User: The target is a phosphopantetheine-binding protein from Actinomycetes.

Target sequence: MAQNTEIGENTTSSTSSPDIGARVRDVVGSLVPGGRREVETGDQLTDLGFDSLGTLELAMALETEFDLGEVPEGQAVEMATVGDIEKLVSSLIGPTAAPGPQ

Starting nanobody, numbered sequentially: QVQLQESGGGSVQAGGSLRLSCVASGSTSGIIFMDWYRQAPGKQRELVAGIMGYGNTYYGDFVKGRFTISRDNAKNTVYLQMDSLKPEDTAVYYCAALAFRPGRPLGLYWGHGTQVTVSS

Predicted complex (target, then binder):
């Protein structure tokens, strides 16, 4: 069943599956200071080594990956964990905005 | 737009202390991170300390507990308390801020720097 969209579908980086969280974690992991590594939703950005410079690079990469628009000011101030970033990205491109998130 | 002004630099003998201040002005409500970096002649700029959002702090490895970053939100000011100073801490110290802006990409803003000189 090539079109099976079962809940909990296993997603790889080359598939068309809409696993925003996994894609966010991949981008974060690729930009960890000191070298690429796997990251988890609960990881704190500062524990991974992100400072202002690294976080700027991360934000630019996420903007490019997801074609992101304006980020709400209050939400941005609370970016502490990878999971916080996952939630922010999801809210900006969210499934409630348009089919096939544009 | 965010403007940053450092102060508190100067000369001190090894073992002494200094307190740096960085006052943010302009569109400060979008600031996510405020950091201190330093750069000695002939060396690359390196992270000293930073503070984000609700007060999570982090430090460069060389700090080893000697420096403390703090924030006074009422004054839009970040402080760097530097204790047990060593000659190798001699550098220009820069304040930096990462901020979100409506309708624009993130901006990284820098102060002009303040000189710290530690003599043996």
């Amino acid at each position: 069943m090539a079109q099976n969209t079962e809940i909990g579908e296993n997603t790889t980086s080359s598939t068309s599956s809409p696993d925003i969280g996994a894609r966010v974690r991949d981008v974060v992991g690729s930009l960890v200071p000191g070298g690429r590594r796997e990251v988890e939703t609960g990881d704190q950005l500062t524990d991974l080594g992100f400072d202002s410079l690294g976080t700027l690079e991360l934000a630019m990469a996420l903007e490019t990956e997801f074609d992101l628009g304006e980020v709400p000011e209050g939400q941005a101030v609370e970016m502490a964990t990878v999971g916080d970033i996952e939630k922010l990205v999801s809210s900006l491109i969210g499934p409630t905005a348009a089919p096939g998130p544009q | 737009q965010v403007q940053l002004q450092e102060s508190g630099g100067g000369s001190v003998q090894a073992g002494g202390s200094l307190r740096l201040s960085c006052v943010a002005s302009g569109s400060t409500s979008g600031i996510i991170f405020m950091d201190w970096y330093r750069q000695a002649p002939g060396k690359q700029r390196e992270l000293v300390a930073g503070i984000m959002g609700y007060g999570n702090t982090y430090y460069g490895d060389f700090v080893k507990g000697r420096f403390t970053i703090s924030r006074d939100n009422a004054k839009n000011t970040v402080y760097l308390q530097m204790d047990s100073l060593k000659p190798e801490d001699t550098a220009v110290y820069y304040c930096a801020a990462l901020a979100f802006r409506p309708g624009r990409p993130l901006g990284l803003y820098w102060g002009h720097g303040t000189q710290v000189t530690v003599s043996s």

Reply: All structures and outcomes here are computed predictions, not assay measurements.

User: In CDR3, Phe100 rests on target Val71 and Pro102 grazes target Glu70. Suppose we mutate phenylalanine 100 to tryptophan and proline 102 to glycine. Is that an upgrade?

Reply: No, a large predicted downgrade, with no reliable binding pose. Glycine may loosen the loop, but the two mutations cannot be separated here.

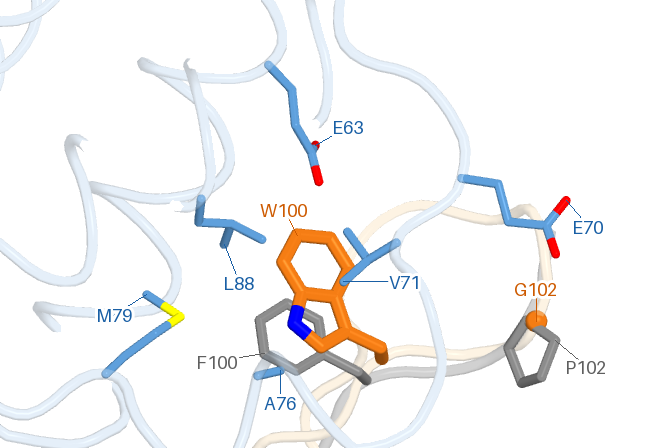
Phenylalanine 100 to tryptophan and proline 102 to glycine near target Glu70 and Val71, with old side chains gray, new ones orange and target residues blue. These views use one predicted model apiece and draw its polar contacts as dashes; the text goes by what most predictions agree on, which may be fewer bonds.

User: Met52 in CDR2 lies against target Thr46, Met79 and Ala80. Does binding survive methionine 52 to isoleucine intact?

Reply: No, predicted binding weakens and the pose becomes uncertain. Isoleucine's branching near the backbone may fit poorly.

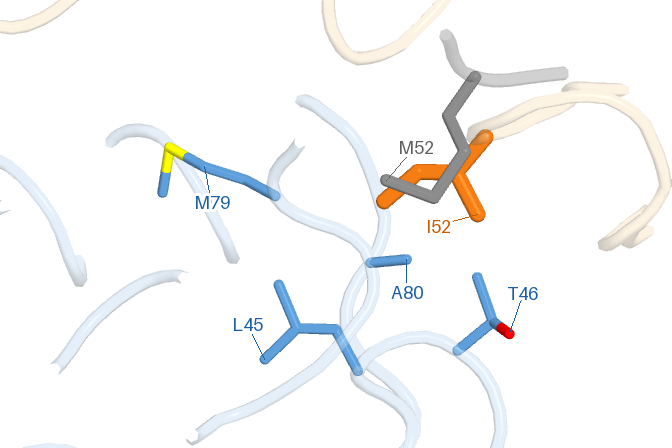
Methionine 52 to isoleucine, beside target Thr46, Met79 and Ala80.

User: Ser29 in CDR1 has no lasting target contact, while Pro102 skims target Glu70. Serine 29 to lysine with proline 102 to asparagine: good idea or bad?

Reply: Bad; predicted binding drops, and no convincing pose emerges. Both variants lacking Pro102 fare poorly, hinting that its rigidity matters, though neither isolates it.

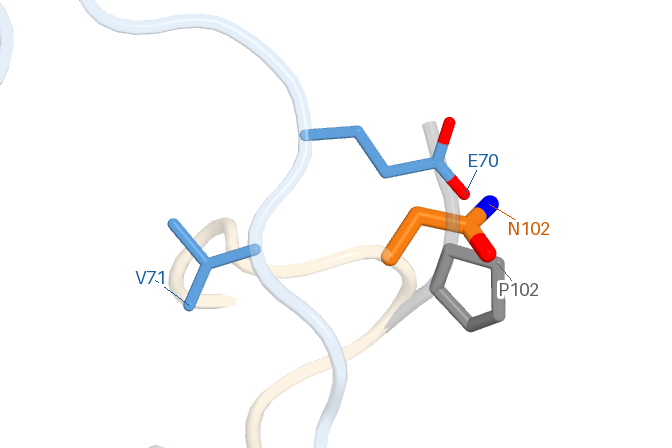
Proline 102 to asparagine, near target Glu70 and Val71.

User: Phe33 in CDR1 covers target Asp51, Ser52 and Thr55. Is phenylalanine 33 to threonine an upgrade or a downgrade?

Reply: A predicted downgrade. Thr33 hydrogen-bonds to target Ser52, but the ring's packing disappears, and binder Met52 leaves target Ala80. The bond apparently cannot replace a broad aromatic surface.

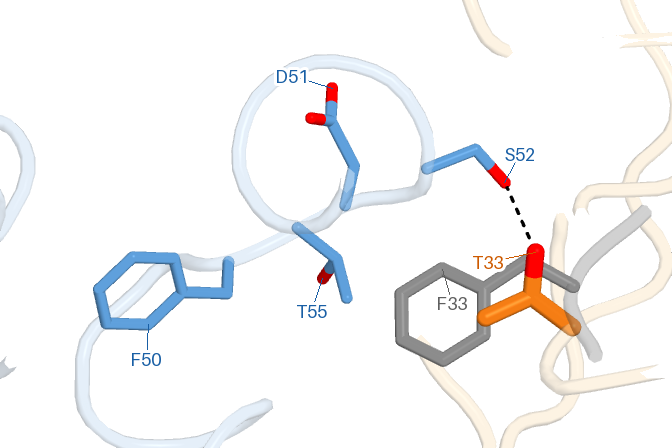
Phenylalanine 33 to threonine, with target Asp51, Ser52 and Thr55.

User: Leu108 in CDR3 meets target Leu53 and Leu56. Evaluate leucine 108 to tyrosine against the incumbent, the best design so far.

Reply: It probably underperforms, and the prediction finds no dependable pose. Tyrosine's polar hydroxyl may sit badly among these leucines.

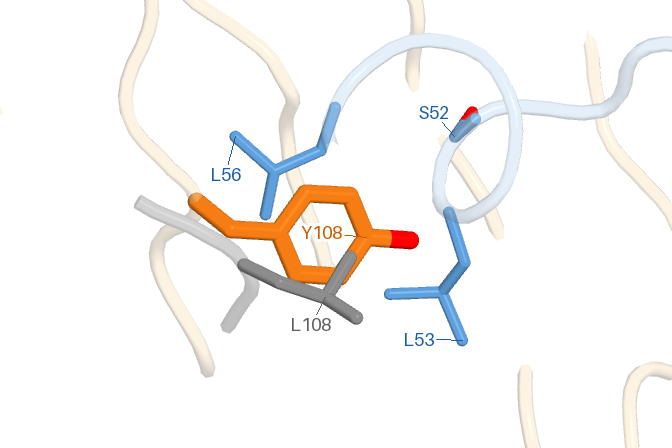
Leucine 108 to tyrosine, facing target Ser52, Leu53 and Leu56.

User: Met52 contacts target Thr46, Met79 and Ala80, and CDR3's Pro105 brushes target Glu63. Would methionine 52 to aspartate plus proline 105 to valine be an upgrade?

Reply: Yes, a large predicted upgrade, and both carry forward. Asp52 only grazes target Thr46 and Ala80, but binder Phe33 and Asn56 now reach Thr46, and binder Tyr54 reaches Ala80. Val105 packs against target Glu63 and Leu68, and its backbone hydrogen-bonds to Glu63. Valine has the backbone NH that proline lacks, which may help, although either mutation could drive the gain.

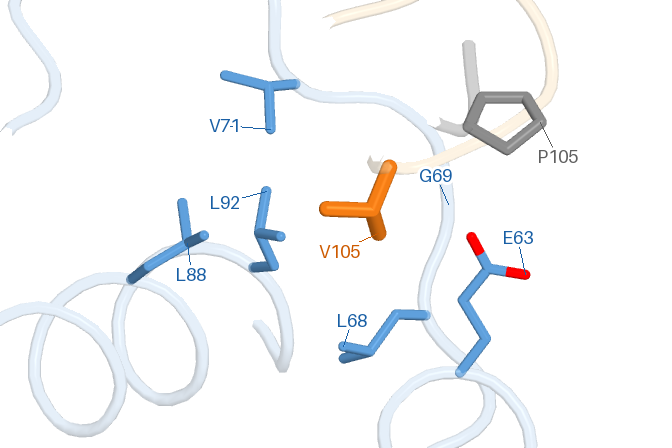
Proline 105 to valine near target Glu63 and Leu68, with the old binder overlaid on the new pose.

User: Arg104 in CDR3 forms a salt bridge with target Glu63. Does binding survive arginine 104 to leucine?

Reply: No, predicted binding weakens sharply. Leu104 touches target Val71, but the bridge is gone. Binder Gly103 and Val105 lose their backbone bonds to target Glu70 and Glu63, and Val105 leaves target Leu68. The positive charge likely anchors the loop on this acidic patch.

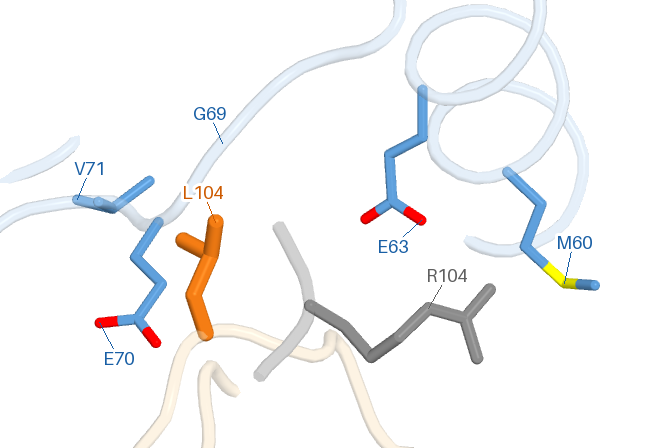
Arginine 104 to leucine, with target Glu63, Glu70 and Val71.

User: Ile32 in CDR1 touches target Met79, while Val105 engages target Glu63 and Leu68. Isoleucine 32 to leucine with valine 105 to proline: good idea or bad?

Reply: Bad; predicted affinity falls steeply, leaving no trustworthy pose. Restoring proline may break the backbone bond to target Glu63, but Leu32 could share the blame.

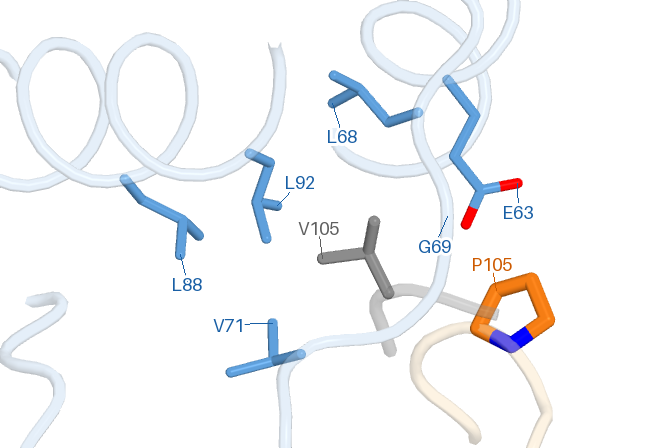
Valine 105 to proline near target Glu63 and Leu68, overlaid on the earlier pose.

User: Gly107 in CDR3 lightly touches target Leu56. Is glycine 107 to serine an upgrade or a downgrade?

Reply: A predicted downgrade. Ser107 makes the same faint contact, while binder Tyr54 gains a hydrogen bond to target Glu78 and binder Phe33 loses target Thr46. These contacts don't clearly explain the drop.

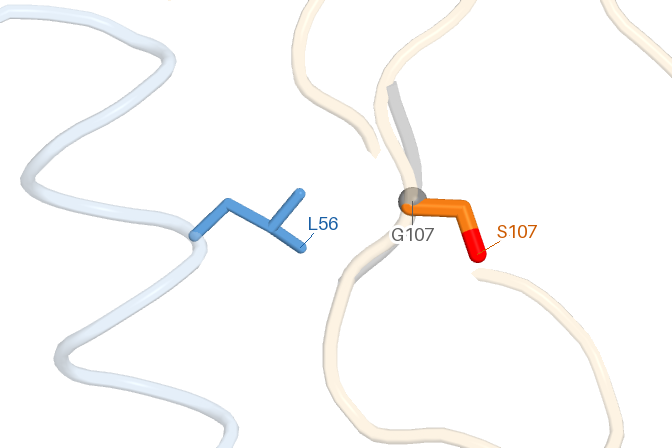
Glycine 107 to serine, beside target Leu56.

User: Phe33 spans target Thr46, Asp51, Ser52 and Thr55, and CDR3's Leu106 sits on target Ala59 and Met79. Evaluate phenylalanine 33 to arginine with leucine 106 to glutamine.

Reply: It probably underperforms the incumbent by far, with no settled pose. Both mutations make a hydrophobic contact residue polar, so either could be responsible.

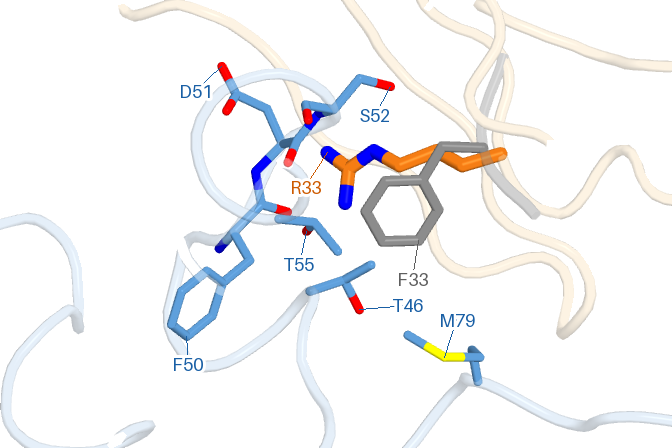
Phenylalanine 33 to arginine near target Thr46, Asp51 and Thr55, overlaid on the earlier pose.

User: Asp52 skims target Thr46 and Ala80, while Leu108 presses on target Leu53 and Leu56. Suppose we try aspartate 52 to glycine and leucine 108 to alanine. An upgrade?

Reply: No, a large predicted downgrade without a credible pose. Alanine is plausibly too short to cover the target leucines, though Gly52 may also unsettle CDR2.

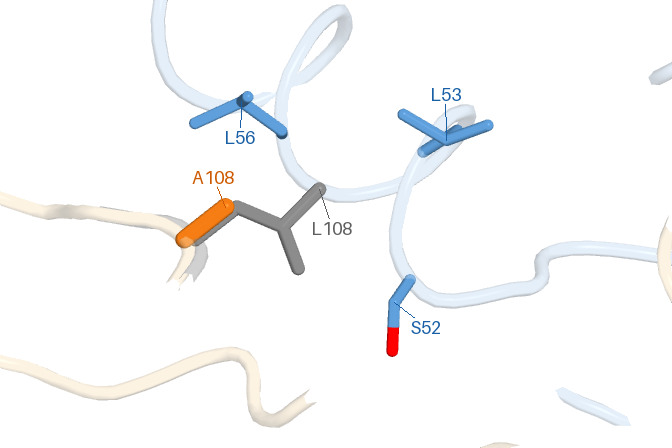
Leucine 108 to alanine near target Leu53 and Leu56, overlaid on the earlier pose.

User: Ile32 rests on target Met79, and Val105 on target Glu63 and Leu68. Does binding survive isoleucine 32 to methionine with valine 105 to leucine?

Reply: No, it weakens in the prediction. Met32 still touches target Met79. Leu105 keeps its backbone bond and packing with target Glu63, but trades Leu68 for Ala59 and Val71. The contacts single out neither mutation.

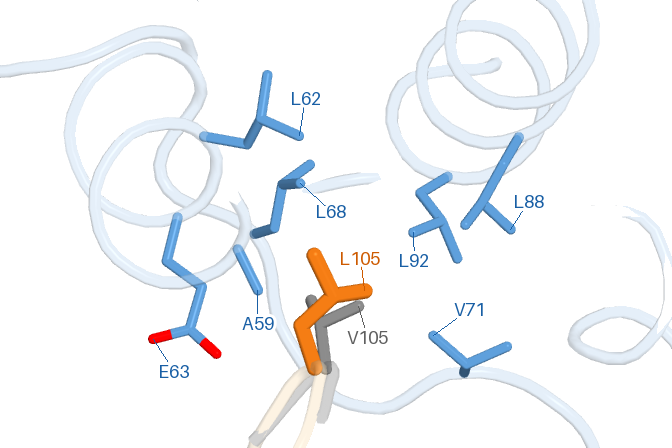
Valine 105 to leucine, among target Ala59, Glu63, Leu68 and Val71.

User: Phe33 lies across target Thr46, Asp51, Ser52 and Thr55. Phenylalanine 33 to leucine alone: good idea or bad?

Reply: Bad; predicted binding drops heavily, and no clear pose remains. Hydrophobicity alone seems insufficient, and the results with threonine and arginine also fit a need for the flat ring.

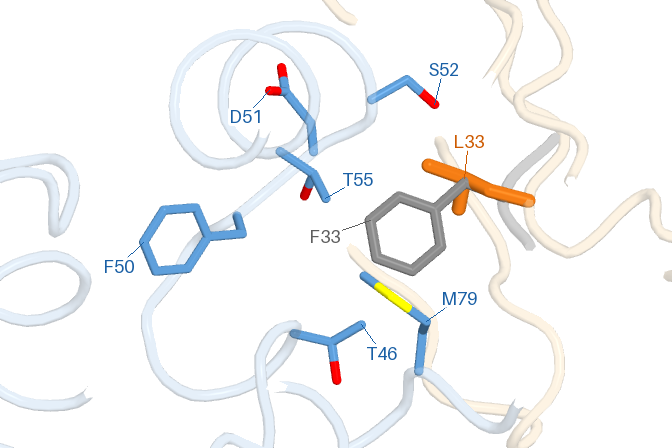
Phenylalanine 33 to leucine near target Asp51, Ser52 and Thr55, overlaid on the earlier pose.

User: Ile32 leans on target Met79. Is isoleucine 32 to asparagine an upgrade or a downgrade?

Reply: A predicted downgrade, even though Asn32 keeps that contact and hydrogen-bonds to the backbone of target Met79. Isoleucine's nonpolar, branched shape may matter more than the extra bond.

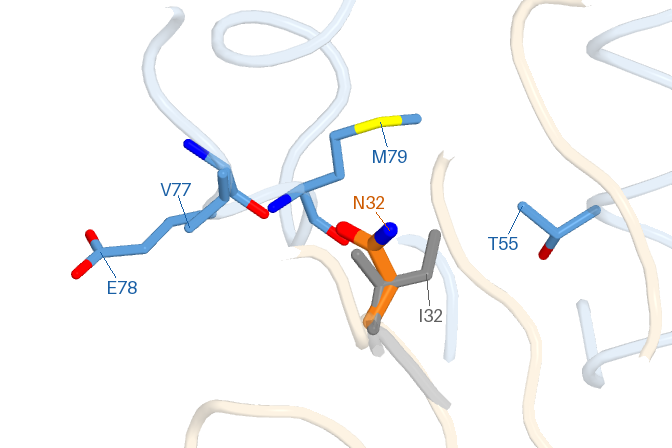
Isoleucine 32 to asparagine, beside target Met79.

User: Leu108 contacts target Leu53 and Leu56. Evaluate leucine 108 to phenylalanine.

Reply: It is predicted to outperform the incumbent and replaces it. Phe108 packs against target Ser52 and Leu56. Binder Tyr37, in the framework, leaves target Leu53 and hydrogen-bonds to target Ser52, while binder Tyr54 bonds to target Glu78. A large nonpolar ring seems to suit this patch, supporting the idea that tyrosine's hydroxyl is the earlier obstacle.

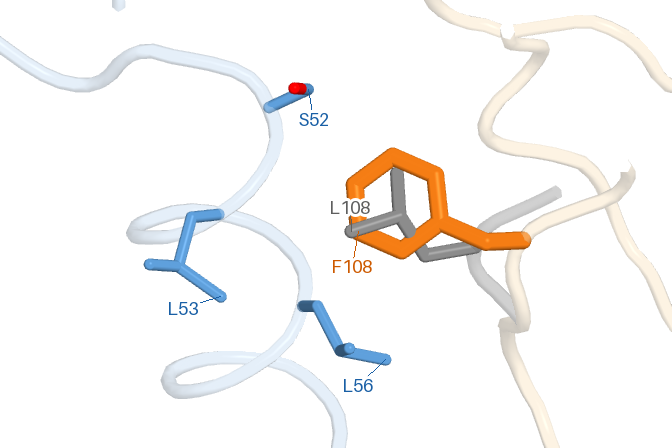
Leucine 108 to phenylalanine, with target Ser52, Leu53 and Leu56.

User: Phe100 now touches target Val71, Val77 and Met79. Would phenylalanine 100 to tryptophan by itself be an upgrade?

Reply: Yes, a predicted upgrade, and it carries forward. The pose shifts, with Trp100 nestling among target Ala59, Leu62, Glu63, Leu68, Met79 and Leu88 and hydrogen-bonding to Glu63. Binder Arg101 gains target Val71 and the Pro72 backbone, and binder Tyr58 replaces Tyr37 in bonding to target Ser52. Binder Gly103 loses its bond to target Glu70, and binder Arg104 its bridge to Glu63.

Filling this largely hydrophobic pocket probably outweighs those losses. The first step's different outcome could reflect either Gly102 or the different background.

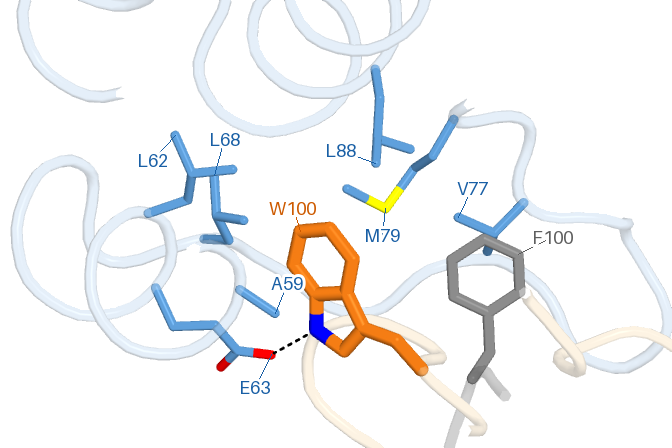
Phenylalanine 100 to tryptophan, among target Ala59, Leu62, Glu63, Leu68, Met79 and Leu88.

User: Gly103 in CDR3 now just brushes target Glu63, Gly69 and Glu70. Does binding survive glycine 103 to asparagine?

Reply: No, predicted binding weakens greatly. Asn103 finds no stable contact, and binder Trp100 slips from target Ala59 and Leu62 toward Val77. Binder Tyr37 takes back the bond to target Ser52 from Tyr58, and binder Leu106 gains target Met79. Glycine may allow the turn that seats the tryptophan.

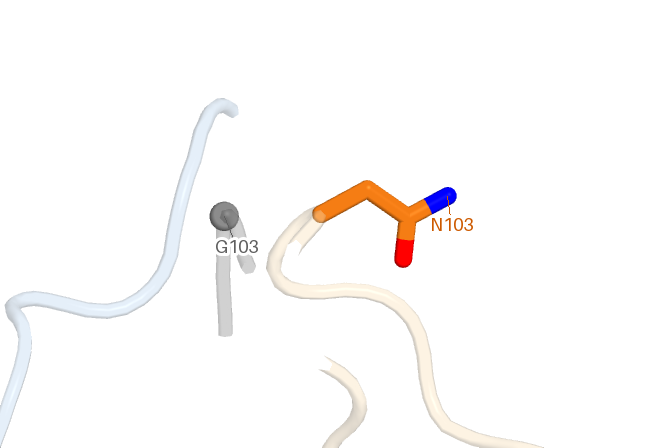
Glycine 103 to asparagine, with the old binder overlaid on the new pose and no target residue close enough to draw.

User: Tyr54 in CDR2 hydrogen-bonds to target Glu78 and touches target Ala80. Tyrosine 54 to lysine: good idea or bad?

Reply: Neither, really. Predicted binding holds steady, and the incumbent stays. Lys54 keeps the contact with target Ala80 but not the bond to Glu78, suggesting that bond is dispensable.

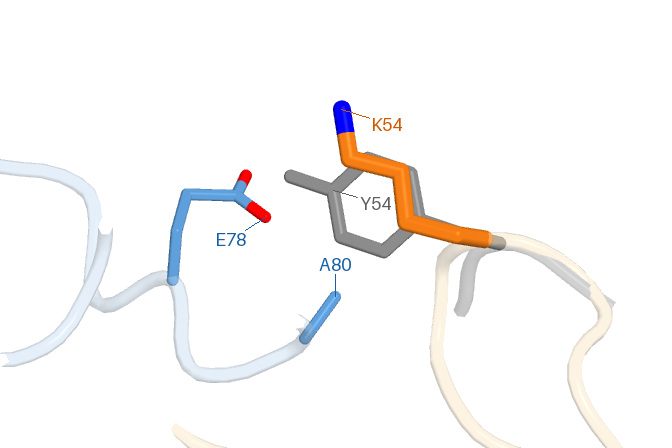
Tyrosine 54 to lysine, near target Glu78 and Ala80.

User: Ile32 still rests on target Met79. Is isoleucine 32 to methionine alone an upgrade or a downgrade?

Reply: A predicted downgrade. Met32 touches target Val77 as well as Met79, but binder Tyr58 loses a hydrogen bond to target Ser52. Every replacement tried here lacks isoleucine's branch next to the backbone, which may steady CDR1.

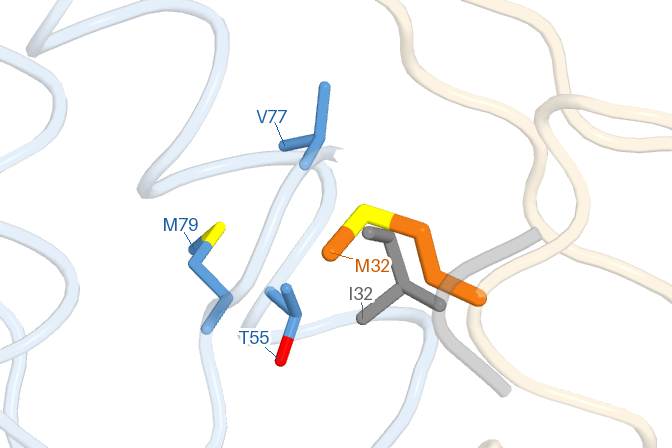
Isoleucine 32 to methionine, with target Val77 and Met79.

User: Which design comes out best, and what does this target want?

Reply: The best carries methionine 52 to aspartate, phenylalanine 100 to tryptophan, proline 105 to valine and leucine 108 to phenylalanine. It is predicted to bind far better than the start, with a confidently modelled interface.

Final sequence: QVQLQESGGGSVQAGGSLRLSCVASGSTSGIIFMDWYRQAPGKQRELVAGIDGYGNTYYGDFVKGRFTISRDNAKNTVYLQMDSLKPEDTAVYYCAALAWRPGRVLGFYWGHGTQVTVSS

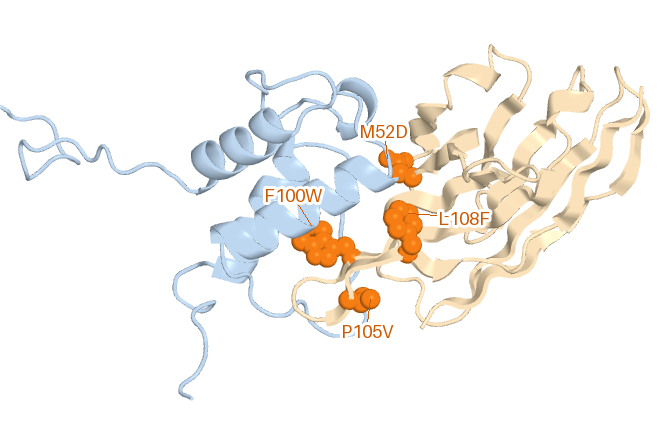
The final complex, with the target pale blue, the binder pale orange and side chains that differ from the start as orange spheres.

The predictions favor large rings at the main contacts: binder Trp100 in the pocket around target Leu62, Leu68 and Met79, binder Phe108 on target Leu53 and Leu56, and binder Phe33 across target Thr46, Asp51, Ser52 and Thr55. They also favor branched, nonpolar Ile32 against target Met79. Binder Leu98 and Leu106 add hydrophobic packing around target Leu56, while binder Asp35 and Tyr58 hydrogen-bond to target Ser52.

In CDR3, the predictions support keeping Gly103, Gly107 and probably Pro102, along with positively charged Arg104, which now pairs with target Glu70. Binder Asp52 and Val105 are supported as a pair, and position 54 tolerates lysine. The changes to avoid are removing the ring at 33, adding a hydroxyl to the ring at 108, replacing those glycines, and trading close-fitting hydrophobic side chains for a lone hydrogen bond.